Interviewer: The target is a bacterial VOC domain-containing protein: MNGQVTYFELPSTDIDATQQFWGSLFGWKFNEGNFPGYSMIQGSEPMGGSPHDDATRHPRIYFAVDDIAAAVSRVRELGGTAEDPVTIPSGLFAHCKDDQGVEFSLSQQA

The starting minibinder is: MEPTLEVVPVRLRRPGYVVVSFQLRTAEGSESYALLVDEDSEEELALVDELIRGFRATGDVEAFKRRLRELARRLRR

Structure prediction before any mutation:
């Protein structure tokens, strides 16, 4: 199955403050991509990102799986919810919740 | 040391788009990048696929960075 954390997000309501805090704590840098409102975290392991203008107050976690179809089926059997996997050239992912509504995502690399 | 590329798709809360996150590791360290891609656009998905396949076929770090910057400009939101 797997279960390693492969990616994480640190939501931010003030990206400059987020960069100040985490840069001071761990030396991370935050760089935007081809669009406003999302920064990539430089220096973390695993890699992560920071959605801007996001009031969520907890990290979002992505777990690696070897077989996303099997993992999605297992999530549903255990009482959670899972969307059908979405396939893109970079891999597959599925948005999930455990049986108490805790949000997480599954990722299978291509 | 051979350069490597890790690619993780990430769902935004905004429907219809995916963030494709890249981590490029080289002898000098690692760098991370993101592209916002329309998940329903076959053209955009194909361009991202070409970027990834190009790196995996050649290992060419500078070509990857150049093509990523070009794609980022083309896909600007």
């Amino acid at each position: 199955m797997n279960g390693q954390v492969t990616y994480f997000e640190l939501p931010s309501t003030d990206i400059d403050a987020t960069q100040q805090f985490w840069g001071s704590l761990f030396g991370w840098k935050f760089n935007e991509g081809n669009f406003p409102g999302y920064s990539m975290i430089q220096g973390s392991e695993p890699m992560g990102g920071s959605p801007h203008d996001d009031a969520t107050r907890h990290p979002r976690i992505y777990f690696a799986v070897d077989d996303i179809a099997a993992a999605v089926s297992r999530v549903r059997e255990l009482g959670g919810t899972a969307e059908d996997p979405v396939t893109i050239p970079s891999g597959l992912f599925a948005h999930c919740k455990d049986d108490q509504g805790v949000e997480f995502s599954l990722s299978q690399q291509a | 040391m051979e350069p490597t590329l890790e690619v993780v798709p990430v769902r935004l809360r905004r429907p219809g788009y995916v963030v494709v996150s890249f981590q490029l590791r080289t002898a000098e360290g690692s760098e991370s990048y993101a592209l916002l891609v329309d998940e329903d656009s076959e053209e955009e998905l194909a361009l991202v696929d070409e970027l990834i396949r190009g790196f995996r076929a050649t290992g060419d770090v500078e070509a990857f960075k150049r093509r990523l910057r070009e794609l980022a400009r083309r896909l600007r939101r």

Where do they meet?

Designer: Three binder strands and two helices face a site that includes the target's Tyr7, Phe35, Tyr38, Met40, Met47, Ile88 and Phe93. All structures and outcomes here are computational predictions, not measurements.

Interviewer: Does binding drop with isoleucine in place of the binder's Arg11 and methionine in place of Leu36?

Designer: No, it is predicted to stay level. Ile11 gives up a salt bridge to target Glu83 but adds a backbone hydrogen bond to Tyr62, perhaps compensating. Met36 keeps leucine's contacts. The start remains the current lead.

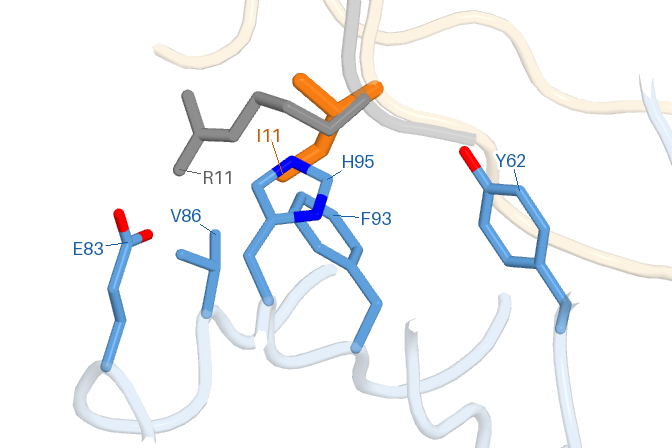
Isoleucine in place of Arg11 near target Glu83 and Phe93, with old side chains gray, new ones orange and target residues blue. Here and below, any dashes link polar atoms that lie close in one sampled model; the discussion ignores those that don't recur across predictions.

Interviewer: Is the interaction reinforced by asparagine in place of Tyr33, glutamine in place of Ala34 and methionine in place of Leu36?

Designer: No, it is predicted to be left as is. Gln34 reaches beyond target Met40 to Gly33 and Tyr38, without evident benefit. Position 33 stays peripheral.

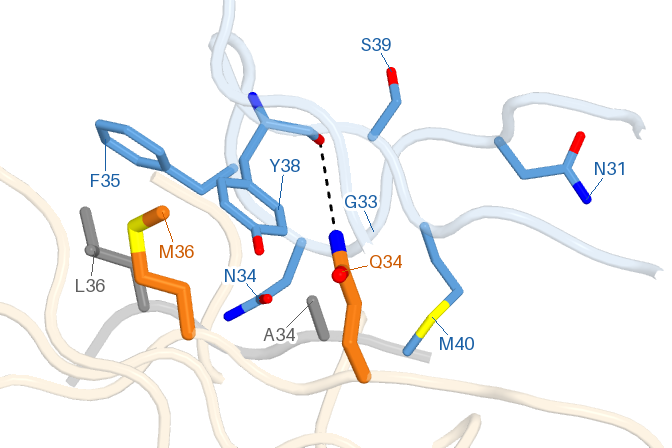
Glutamine in place of Ala34 and methionine in place of Leu36, near target Phe35, Tyr38 and Met40.

Interviewer: Is binding lost with histidine in place of Val20 and valine in place of Gln23?

Designer: Yes, predicted binding declines. Val20 only grazed target Ile88 and Ser90, while Gln23 rested on Met47. The variant has no reliable placement, so contacts cannot explain why.

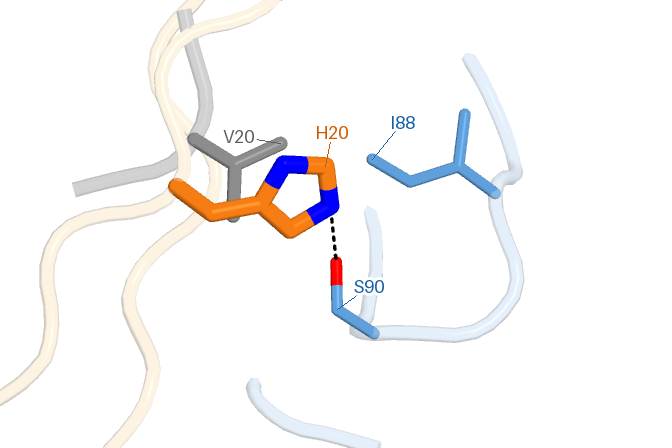
Histidine in place of Val20, with target Ile88 and Ser90.

Interviewer: Does binding fall with glutamine in place of Glu6 and arginine in place of Leu35?

Designer: No, it holds level in the prediction. Gln6 keeps the hydrogen bond to target Thr6 but drops the one to Gln109. Arg35 lies against Asn34, as leucine did.

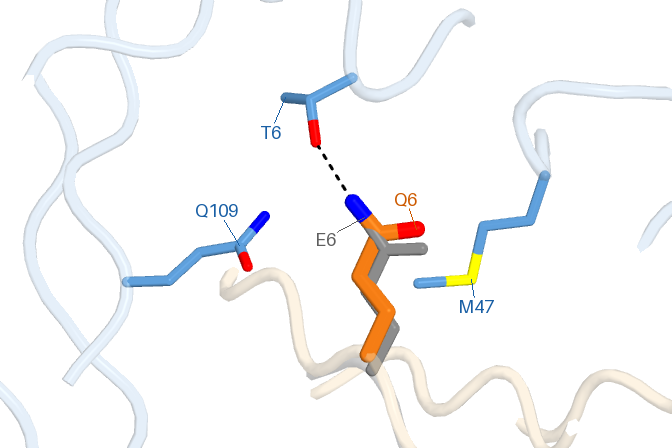
Glutamine in place of Glu6, near target Thr6 and Gln109.

Interviewer: Do valine in place of Pro9 and alanine in place of Ser21 reinforce the interaction?

Designer: Yes, it is predicted to strengthen, making this the current lead. Valine suits a strand and adds target Ser90 to proline's contacts with Ile88, Gly91 and Phe93. Ala21 loses a hydrogen bond to Tyr7 but still nestles among Tyr7, Met40 and Met47, nonpolar surroundings that may prefer it. Either substitution could be responsible.

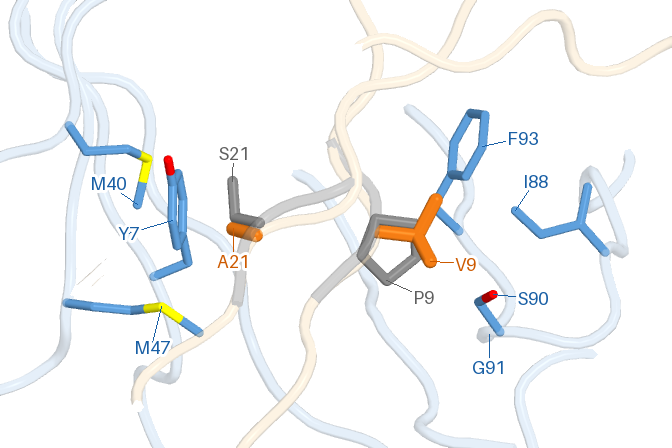
Valine in place of Pro9 and alanine in place of Ser21, near target Tyr7, Met40, Ile88 and Phe93.

Interviewer: Is binding lost with tyrosine in place of both Glu31 and Ala72?

Designer: No, predicted binding is preserved. Tyr72 reaches from the second helix onto target Gly33 and Asn34, which alanine hardly approached, while position 31 still just brushes Gln42. Neither is kept.

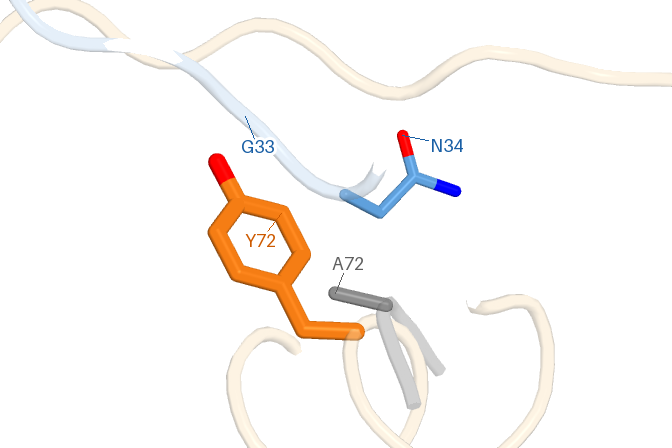
Tyrosine in place of Ala72, beside target Gly33 and Asn34.

Interviewer: Does binding drop with tryptophan in place of Val8 and valine in place of Arg56?

Designer: Yes, it is predicted to drop. Trp8 spreads across more of the target but leaves Tyr7, and Val56 forfeits arginine's hydrogen bond to Gln109. Either loss might outweigh the added surface.

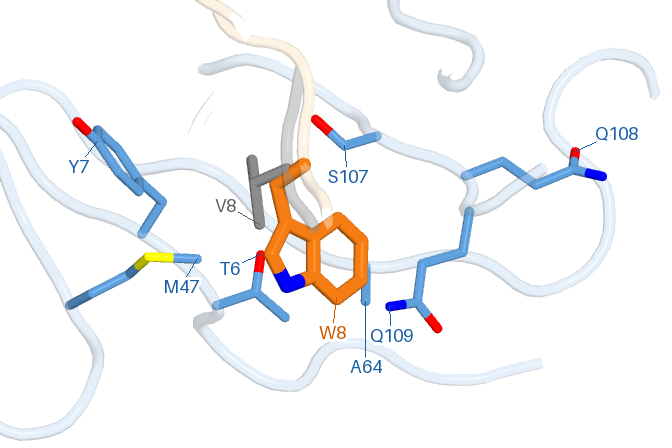
Tryptophan in place of Val8, near target Tyr7, Met47 and Gln109.

Interviewer: Is the interaction reinforced by alanine in place of Val9 and glutamate in place of Leu45?

Designer: No, the prediction leaves it about the same. Ala9 loses target Ser90 but retains Ile88, Gly91 and Phe93. Glu45 covers Ile88 and Pro89 as leucine did.

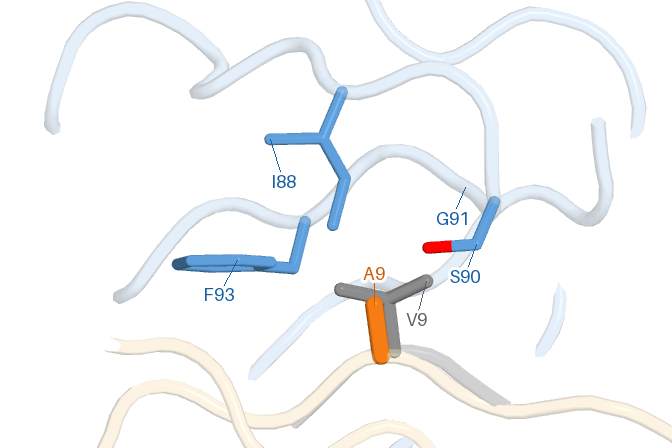
Alanine in place of Val9, near target Ile88, Ser90 and Phe93.

Interviewer: Is binding lost with serine in place of Ala34 and methionine in place of Ala72?

Designer: No, predicted binding improves, and this becomes the current lead. Ser34 stays on target Met40, Met72 settles against Gly33 and Asn34, and binder Leu12 picks up Phe35. Tyr72 touched the same residues without a gain, so reaching them seems insufficient by itself.

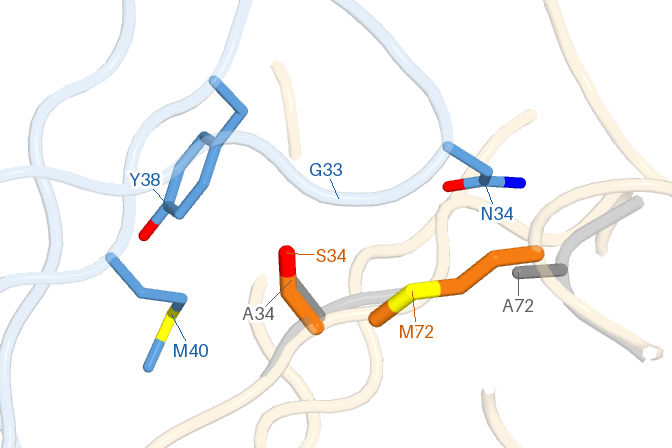
Serine in place of Ala34 and methionine in place of Ala72, near target Gly33, Asn34 and Met40.

Interviewer: Does binding fall with glutamate in place of Asp49 and lysine in place of Arg76?

Designer: No, it is computed to stay level. Both preserve charge and contacts, with position 49 on target Pro89 and position 76 skimming Asn34.

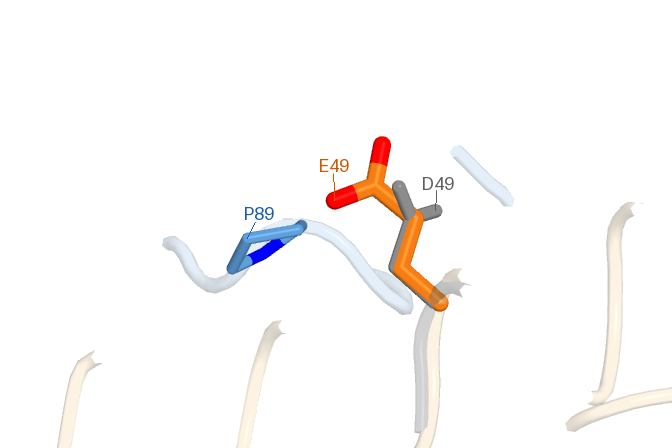
Glutamate in place of Asp49, beside target Pro89.

Interviewer: Do isoleucine in place of Tyr33 and aspartate in place of Glu39 reinforce the interaction?

Designer: No, they are predicted to undermine it. Position 33 still grazes target Met40, and position 39 loses a faint touch on Val86. Such small differences do not explain the decline.

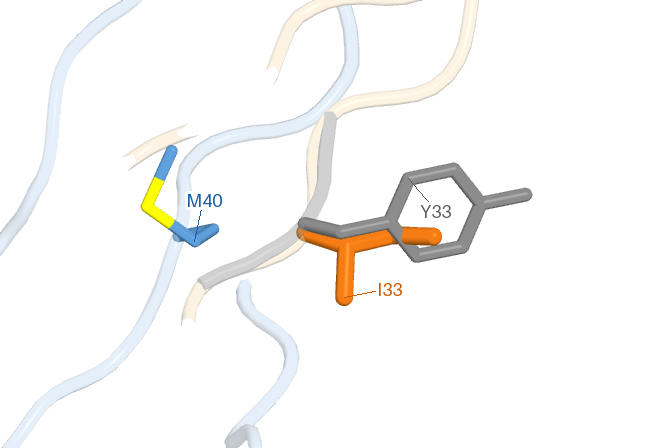
Isoleucine in place of Tyr33, near target Met40.

Interviewer: Is binding lost with asparagine in place of Glu6, methionine in place of Arg11 and histidine in place of Leu12?

Designer: No, a gain is predicted, giving a new current lead. Asn6 hydrogen-bonds to target Gln109 instead of Thr6, and His12 keeps Phe35 but releases Tyr38. Where arginine by now only rested on Phe93, Met11 adds His95 and a backbone hydrogen bond to Tyr62. A flexible nonpolar chain plausibly suits those rings, though Ile11 made these contacts without a gain, and no substitution is isolated.

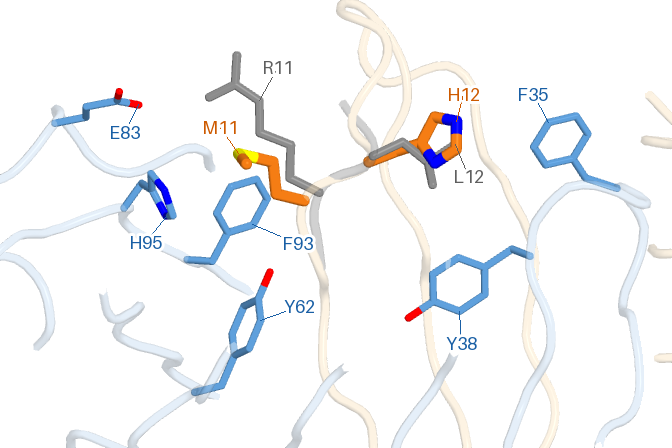
Methionine in place of Arg11 and histidine in place of Leu12, near target Phe35, Tyr62, Phe93 and His95.

Interviewer: Does binding drop with leucine in place of Val20 and phenylalanine in place of Ile52?

Designer: Yes, the prediction has it dropping. Leu20 presses more fully on target Ile88 and Ser90, and Phe52 stays on Ser90, but binder Val9 loses Ser90 and Val18 loses Phe93. The added bulk may displace its neighbors.

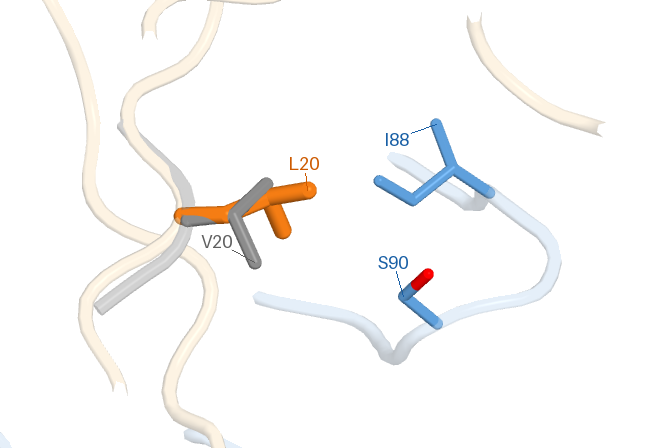
Leucine in place of Val20, beside target Ile88 and Ser90.

Interviewer: Is the interaction reinforced by valine in place of Ala21 and threonine in place of Ser32?

Designer: No, it is predicted to weaken sharply. Val21 keeps alanine's partners, while Thr32 shifts from target Met40 to Met47. Farther along the third strand, binder Leu35 and Leu36 lose hold of target Asn34. The branched side chains may be levering that strand away.

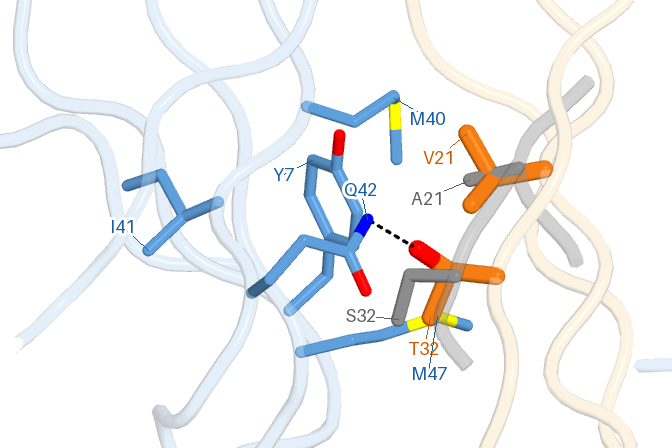
Valine in place of Ala21 and threonine in place of Ser32, near target Tyr7, Met40, Gln42 and Met47.

Interviewer: Is binding lost with tyrosine in place of Val8, histidine in place of Arg13 and valine in place of Asp49?

Designer: Yes, predicted binding declines steeply. Tyr8 hydrogen-bonds to target Thr6 and Gln109 but, like tryptophan, abandons Tyr7. His13 loses a hydrogen bond to Asp53's backbone and offers less positive charge beside Asp54. Val49 stays on Pro89. The blame may be shared.

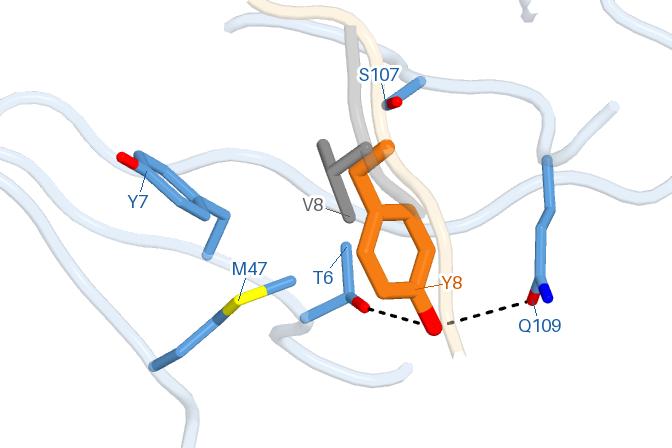
Tyrosine in place of Val8, near target Thr6, Tyr7 and Gln109.

Interviewer: Does binding fall with phenylalanine in place of Met11 and tyrosine in place of Leu36?

Designer: Yes, it is predicted to fall. Tyr36 keeps leucine's contacts, but Phe11 loses target His95, and binder Arg13 ends up near the like-charged target Arg60. The rigid ring may unsettle the adjoining loop.

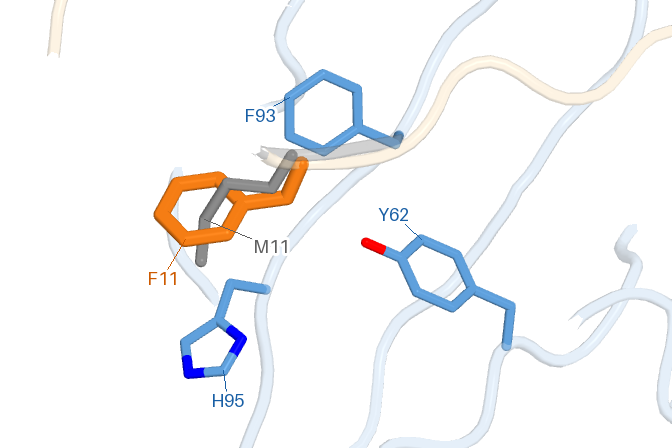
Phenylalanine in place of Met11, near target Tyr62, Phe93 and His95.

Interviewer: Do glutamate in place of Arg25 and isoleucine in place of Leu36 reinforce the interaction?

Designer: No, weaker binding is predicted. Ile36 adds contact with target Tyr38, but Glu25 turns a salt bridge with Glu45 into a pairing of like charges, a plausible cause. Binder Met11 also loses Tyr62 and His95.

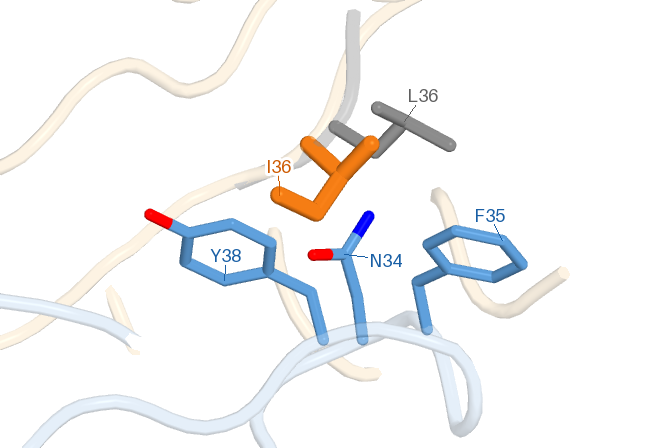
Isoleucine in place of Leu36, near target Asn34, Phe35 and Tyr38.

Interviewer: Which design comes out best overall?

Designer: The one carrying Asn6, Val9, Met11, His12, Ala21, Ser34 and Met72. Its modelled interface is confident, and it is predicted to bind far better than the start.

Its sequence is: MEPTLNVVVVMHRRPGYVVVAFQLRTAEGSESYSLLVDEDSEEELALVDELIRGFRATGDVEAFKRRLRELMRRLRR

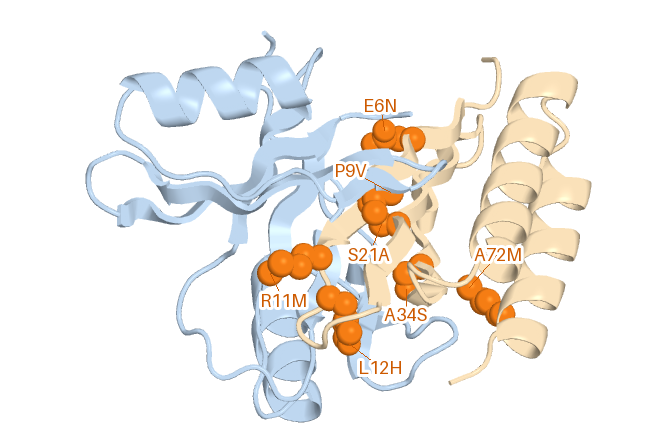
The final complex, with the target pale blue, the binder pale orange and side chains that differ from the start as orange spheres.

Interviewer: What does this target want from a binder?

Designer: The predictions favor a first strand of modest nonpolar side chains: valines at 8 and 10 against target Tyr7, valine or alanine at 9 against Ile88 and Phe93, and methionine at 11 against Phe93 and His95. They favor small residues at binder positions 21, 32 and 34 around target Met40, with leucine at 36 and methionine at 72 along the Gly33 to Phe35 loop. Arginines at 13 and 25 suit the target's acidic Asp54 and Glu45.

Variants with aromatic rings at 8 or 11, extra bulk at 20, branching at 21 and 32, or negative charge at 25 fare worse. These come with other substitutions, so each warning is an inference, but extra contact repeatedly fails to pay when existing contacts are displaced.